Scientist: How does an antibody grip a site where small, nonpolar residues lie between charged arginines? The target is primosomal replication protein N from Pseudomonadota.

Target sequence: MNRMVLQAAVIERGAMRYTPAGLPALDLRLEHESTVTEAGHPRKLRLELKAVVIGPLAQRVNQVELGVPQQFAGFLASQRNGRGVVLHITELL

Starting antibody Fv: VH: EVTLKESGPALVKPTQTLTLTCTFSGFSLNVFDLGVGWIRQPPGKALEWLANIIYDDSKIYNPSLKNRLTISKDTSKNQVVLTMTNMDPVDTATYYCARLAENYISVWGQGTMVTVSS VL: DIQMTQSPSSLSASVGDRVTITCLASEDIYNRLAWYQQKPGKAPKLLIYAADNLESGVPSRFSGSGSGTDYTLTISSLQPEDFATYYCQQYFSKYLTFGGGTKVEIK

The two are predicted to dock like this:
């Protein structure tokens, strides 16, 4: 199982690009903030995460207002350069 | 190690159809942002992109040549095939197979020289 | 169709020189630009992608810069193995196009 749901705001959005066969793709930087409970203690979180949307959903994500939290779902994969992870967004919840 | 190797005829007569095969190893076509494509280079001249294919058989062609080109793949053999119809002496070039990542060429094949002559 | 204009078409330089090659796109390509090195009789090799990201294994004397329509490849201290032809390529469009090349020769 590799499914991630994250409430986050788009803080950077690249220009629409195309995959090698011409599918639309959109590169994003997401920011998440929350307070969670870890081992009975509250913890404030702030993180940034790279994301990509490939296919028709990219058009919808291209219209998402910057800085406004949305719920994204998808899967995590390694970046091609091997340095870190990328959220592949497959759903707007 | 990622490699791509082109195979096909070195000499083709005008009007004939060229068929080139790219055999690749060290990666699989399994994501939308990865492709195999073909680029050619006439002797002493600049590079010209021809066509790409991705794992779901989606294809894209250089619009100036689209009526002459067909690209296909055999995933079980890690092969991509380019067919170019109605060859002419101006099509004399080195033909490269290539791996594309986000549409830039991450790895080039060694190239195969194709001469079109009577 | 996005046209790529590369300059100069050729240059002569000595080992140790700083070399700058420019690539001009006919419209904004949003840093979707790659640089390739090609030595005589050999296939091209990727140097830089996304305008300024150095490919793994490429010497740090190579760097890329620029934005919008104007992009630059710089070799900070030219080495004997750097005498080659250099090509830029845009990948913002569905249809890939290359610059005409810049031949770097020994002086």

Colleague: The structures and binding outcomes here all come from computation, not measurement. Numbering runs sequentially along each chain. Initially, heavy N52, I54, I60, L100 and N103 surround the target's P20–A21 loop. Heavy D33 and E102 form salt bridges with target R17 and R80, respectively, while light K94 rests against target Y18.

Scientist: What happens with heavy N to Y at position 103 and light K to P at position 94?

Colleague: The design is predicted to bind much more weakly. Heavy N103 originally hydrogen-bonds to the backbone of target T19, and light K94 contacts target Y18. The variant cannot be placed reliably, so its contacts are unknown.

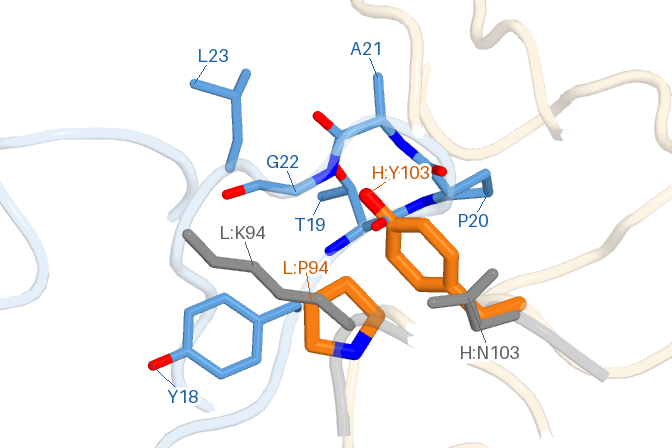
Heavy N to Y at position 103 and light K to P at position 94 are overlaid on the earlier pose near target Y18–L23, with old side chains gray, new ones orange and target residues blue. In every panel, a dashed line is a polar contact in that particular model; the discussion ignores those that don't recur across predictions.

Scientist: And heavy L to A at position 100 alone?

Colleague: That is a large predicted loss. This CDR-H3 leucine touches target P20. Shortening it may remove support needed in this setting, but there is no dependable pose to confirm that.

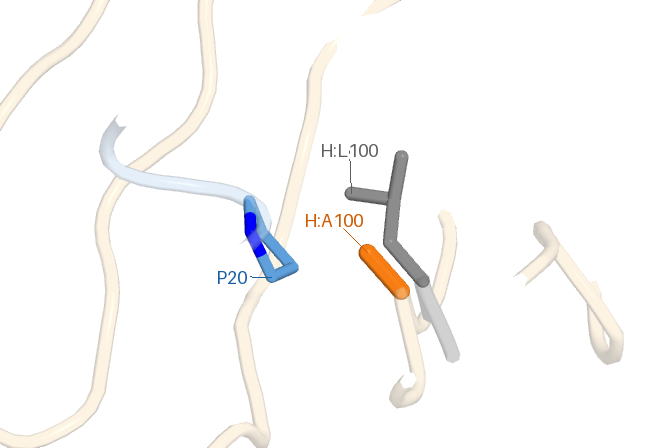
Heavy L to A at position 100 is overlaid on the earlier pose beside target P20.

Scientist: What about heavy D to L at position 33 with heavy L to Y at position 100?

Colleague: The modelled interaction gets weaker, so the starting design remains the current lead. Heavy Y100 still meets target P20. In CDR-H1, heavy L33 keeps contact with target I54 but cannot form the salt bridge to target R17, which may contribute.

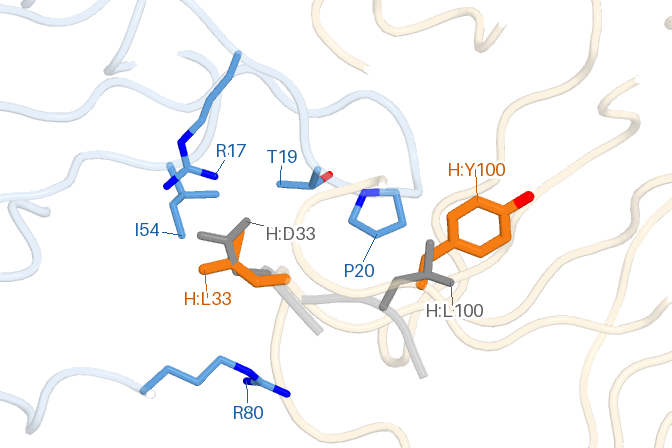
Heavy D to L at position 33 and L to Y at position 100 appear with target R17, P20 and I54.

Scientist: How about heavy Y to A at position 104 with light Y to D at position 91?

Colleague: This design is predicted to bind more tightly and becomes the current lead. Heavy 104 goes from grazing target R80 to grazing P20. Light 91, previously without a stable contact, now lies against target P20.

The antibody shifts, bringing heavy I54, I60 and L100 against target L23, G22 and A21, respectively, while heavy D33 loses its salt bridge. Removing two bulky rings may let the target loop settle better, though neither mutation is isolated.

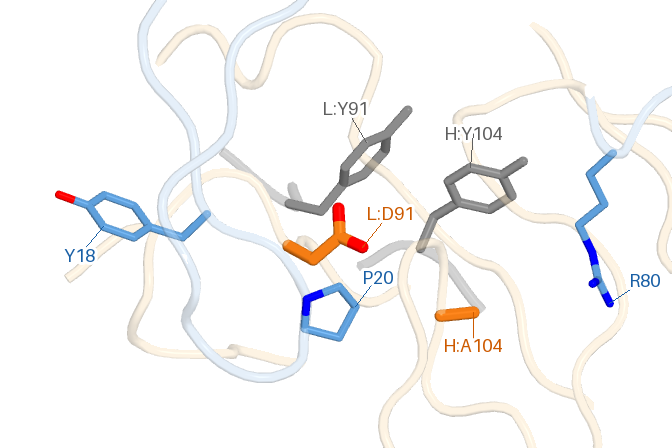
Heavy Y to A at position 104 and light Y to D at position 91 appear with target Y18, P20 and R80.

Scientist: From there, what about light S to T at position 93 and light K to S at position 94?

Colleague: Binding is predicted to be much weaker. In CDR-L3, position 93 still skims target Y18 and position 94 still rests on it. Lysine's long carbon chain may cover the ring better, but the contacts do not settle this.

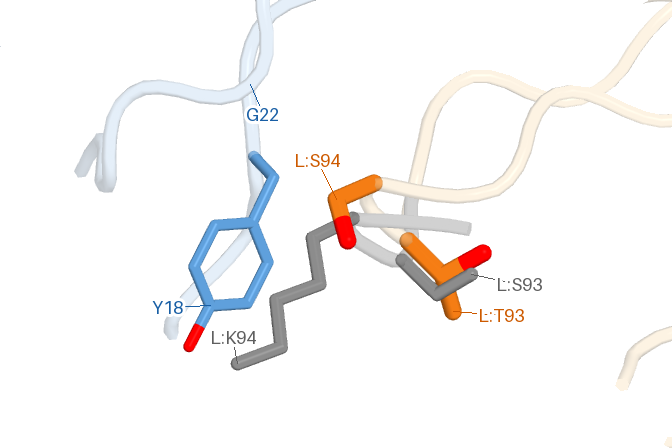
Light S to T at position 93 and K to S at position 94 appear with target Y18 and G22.

Scientist: And heavy D to G at position 33 with heavy E to D at position 102?

Colleague: The pair is predicted to be neutral and is not kept. Heavy 33 only brushes target A21 and L23 either way, and either acid at heavy 102 reaches target I54.

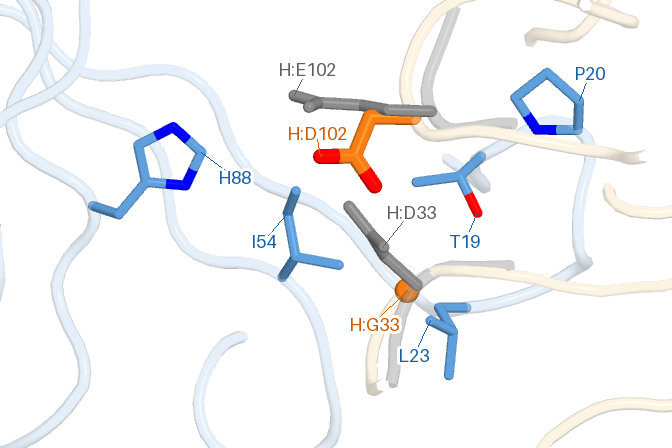
Heavy D to G at position 33 and E to D at position 102 appear with target L23 and I54.

Scientist: What of heavy G to N at position 35 with light S to W at position 93?

Colleague: By the model, it is far less likely to bind. The original residues lightly touch target A21 and Y18, respectively. Larger ones may crowd the interface, although no trustworthy pose emerges.

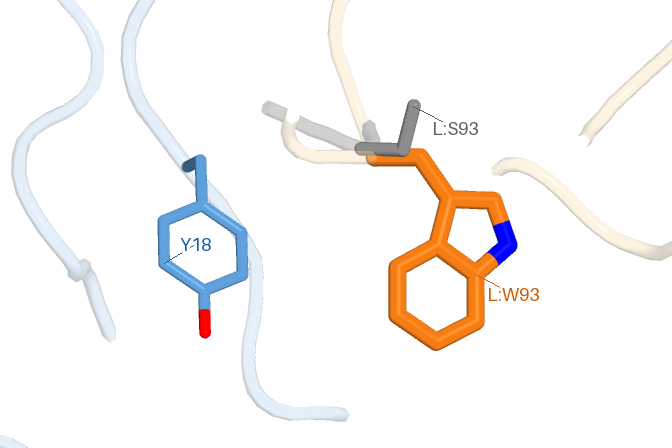
Light S to W at position 93 is overlaid on the earlier pose beside target Y18.

Scientist: How does heavy N to Y at position 103 fare with heavy A to E at position 104?

Colleague: It is a predicted loss. Heavy 103 stays at the fringe of target P20 and R80. Heavy E104 gains a salt bridge to target R80, and heavy D33 a hydrogen bond to target T19, so the contacts do not explain the decline.

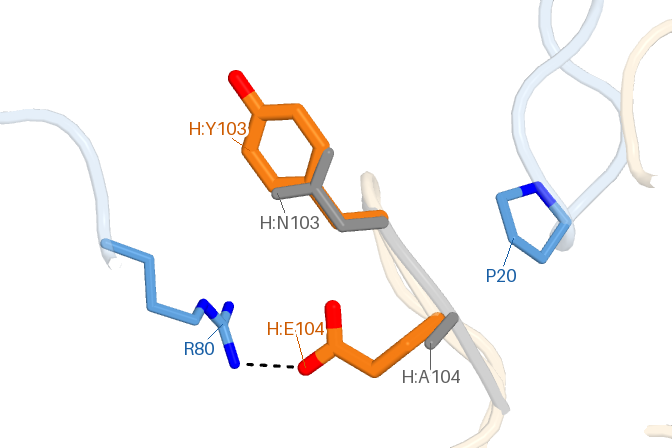
Heavy N to Y at position 103 and A to E at position 104 appear with target P20 and R80.

Scientist: And heavy N to R at position 52 with light K to V at position 94?

Colleague: The modelled interaction gets much weaker. In CDR-H2, heavy 52 trades a hydrogen bond to the target's P20 backbone for contact with A21, while light V94 still meets target Y18. Heavy I54 and I60 lose target L23 and G22. Arginine may be too long here, but either mutation could be responsible.

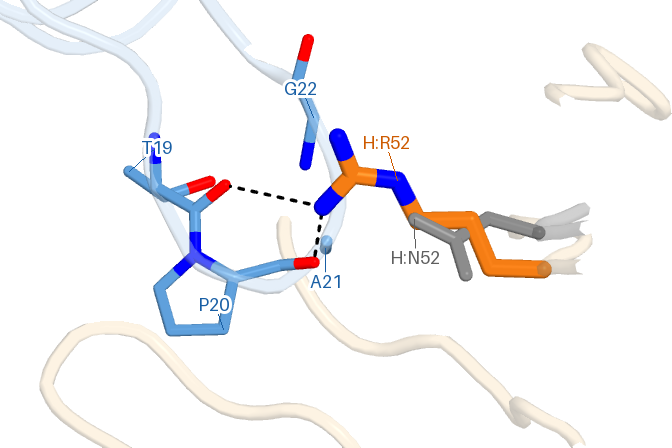
Heavy N to R at position 52 appears with target T19–G22.

Scientist: What about heavy I to M at position 54 and heavy E to L at position 102?

Colleague: Together they are predicted to be deleterious. Heavy M54 adds target G22 to its contacts with A21 and L23, and heavy L102 retains target I54. Those contacts offer no clear cause.

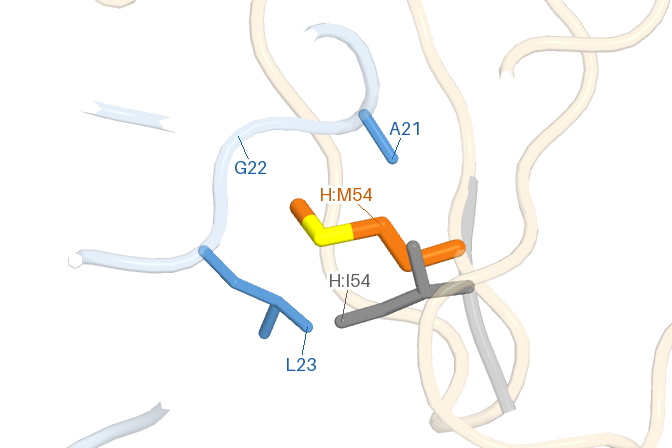
Heavy I to M at position 54 appears with target A21, G22 and L23.

Scientist: And heavy N to W at position 52 with light Y to E at position 30?

Colleague: The predicted loss is large, and the pose is uncertain. Tryptophan may disrupt the hydrogen bond to target P20, while charged glutamate may suit nonpolar target A15 less than the CDR-L1 tyrosine does.

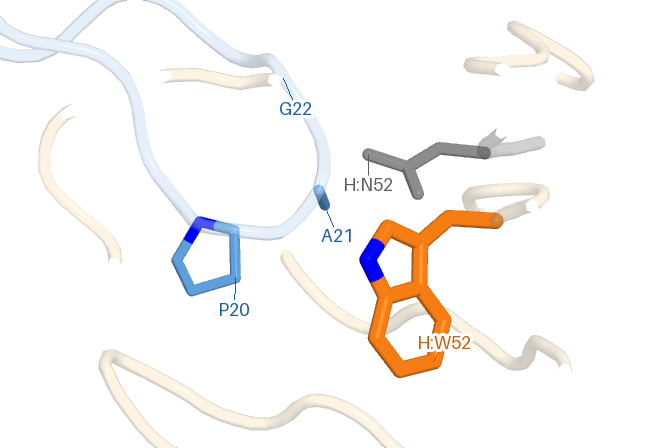
Heavy N to W at position 52 is overlaid on the earlier pose near target P20–G22.

Scientist: What about heavy I to L at position 54 with heavy L to A at position 100?

Colleague: The modelled interaction gets stronger, making this the current lead. Heavy L54 keeps target A21 and L23 and adds G22, while heavy A100 retains target P20 and A21. Heavy D33 now hydrogen-bonds to target T19 and touches L23. The same alanine is a large predicted loss in the starting design, so its effect apparently depends on its neighbours or the shifted pose.

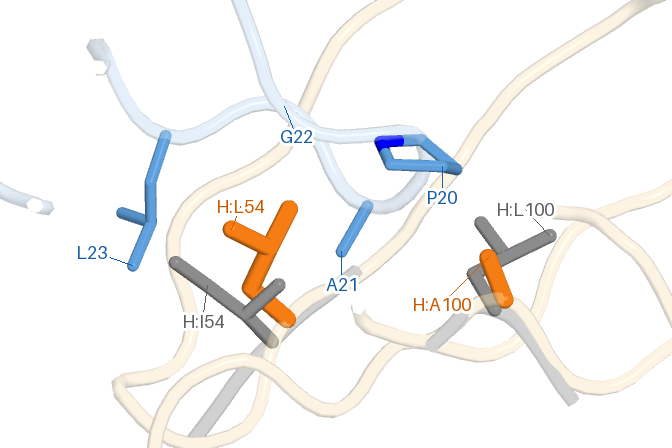
Heavy I to L at position 54 and L to A at position 100 appear with target P20–L23.

Scientist: And heavy N to Y at position 103 by itself?

Colleague: It is predicted to be beneficial and joins the current lead. Both residues contact target R80, but heavy E102 now gains a salt bridge to that arginine. The ring may help position it. The earlier designs containing this tyrosine differ in both background and partner mutation.

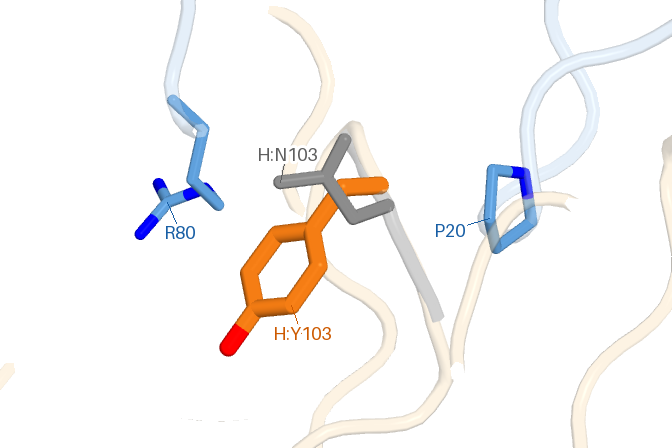
Heavy N to Y at position 103 appears with target P20 and R80.

Scientist: How about heavy D to S at position 33 with heavy E to M at position 102?

Colleague: This design is predicted to bind far more weakly. Heavy S33 loses the hydrogen bond to target T19, and heavy M102 exchanges the salt bridge to target R80 for contact with I54. New polar links from heavy Y103 and light E55 to target R80 apparently cannot compensate. One or both acids seem to matter now that they have polar partners.

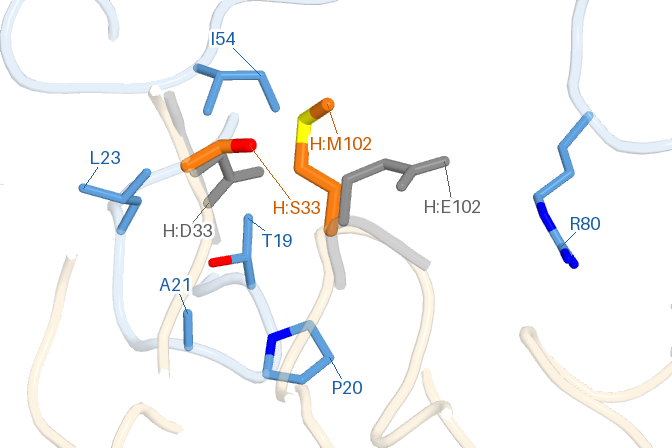
Heavy D to S at position 33 and E to M at position 102 appear with target T19, I54 and R80.

Scientist: What of heavy F to W at position 32 with light F to M at position 92?

Colleague: It is less likely to bind, by the model. Heavy W32 keeps target L23 and I54. Light M92 preserves the backbone hydrogen bond with target Y18 but loses target M16, and heavy D33 loses target T19 and L23. The phenylalanines may simply fit better, though their contributions cannot be separated.

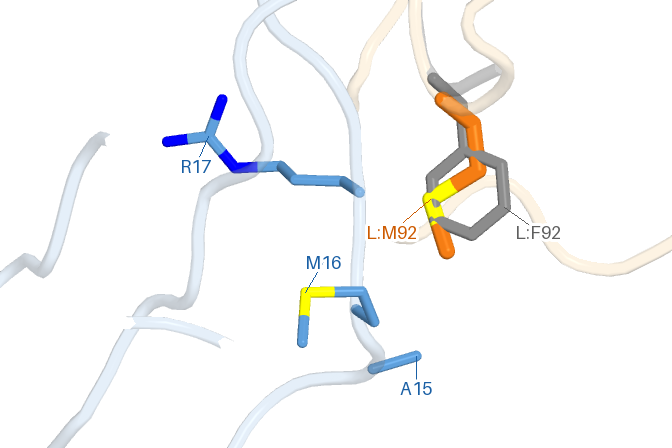
Light F to M at position 92 appears with target A15, M16 and R17.

Scientist: And light N to K at position 31?

Colleague: Predicted binding is essentially unchanged, and the current lead stays. Neither residue at this CDR-L1 position makes a lasting target contact.

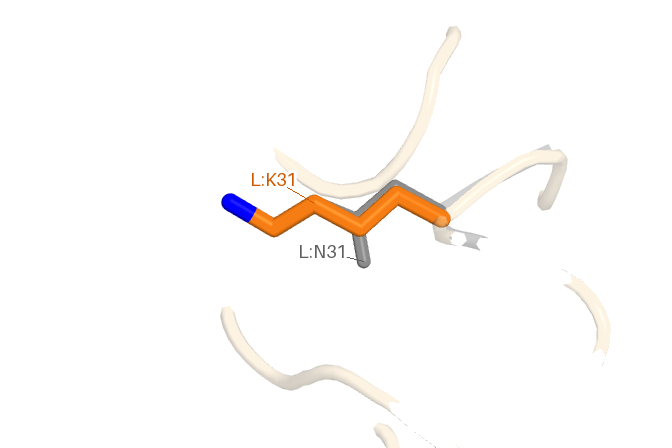
Light N to K at position 31 is shown, with no target residue close enough to draw.

Scientist: Which design is best overall?

Colleague: The one carrying heavy L54, A100, Y103 and A104 with light D91. It has a confidently modelled interface and is predicted to bind much more tightly than the start.

Its sequence: VH: EVTLKESGPALVKPTQTLTLTCTFSGFSLNVFDLGVGWIRQPPGKALEWLANILYDDSKIYNPSLKNRLTISKDTSKNQVVLTMTNMDPVDTATYYCARAAEYAISVWGQGTMVTVSS VL: DIQMTQSPSSLSASVGDRVTITCLASEDIYNRLAWYQQKPGKAPKLLIYAADNLESGVPSRFSGSGSGTDYTLTISSLQPEDFATYYCQQDFSKYLTFGGGTKVEIK

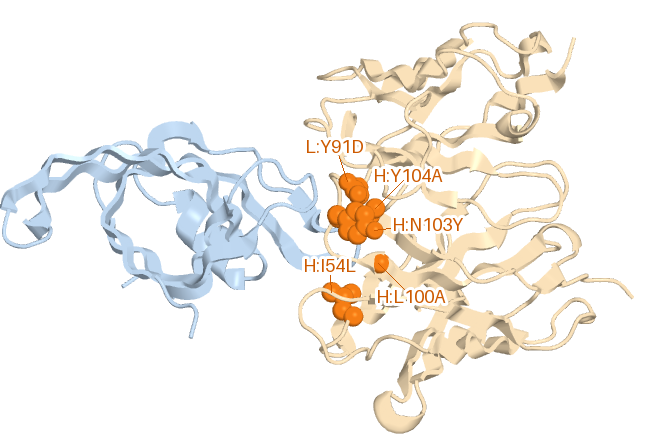
The final complex shows the target in pale blue, the binder in pale orange and the changed side chains as orange spheres.

Scientist: So what does this target want from a binder?

Colleague: The predictions favor a close fit around target P20–L23. That means compact heavy A100 and light D91, aliphatic heavy L54 and I60, and heavy N52 hydrogen-bonding to the loop's backbone, with a small residue at heavy 104. In that setting, they favor heavy D33 for target T19, and acidic heavy E102 with aromatic Y103 for target R80. On the flanks, heavy F32 covers target L23 and I54, light F92 lies along target A15–Y18, and the long light K94 meets target Y18.

Designs with bulky residues at heavy 52, replacements for light K94, or both engaged acids removed fare poorly in the predictions, although all that evidence comes from paired mutations. An added contact alone does not ensure a predicted gain, and a mutation's effect can reverse when its surroundings change.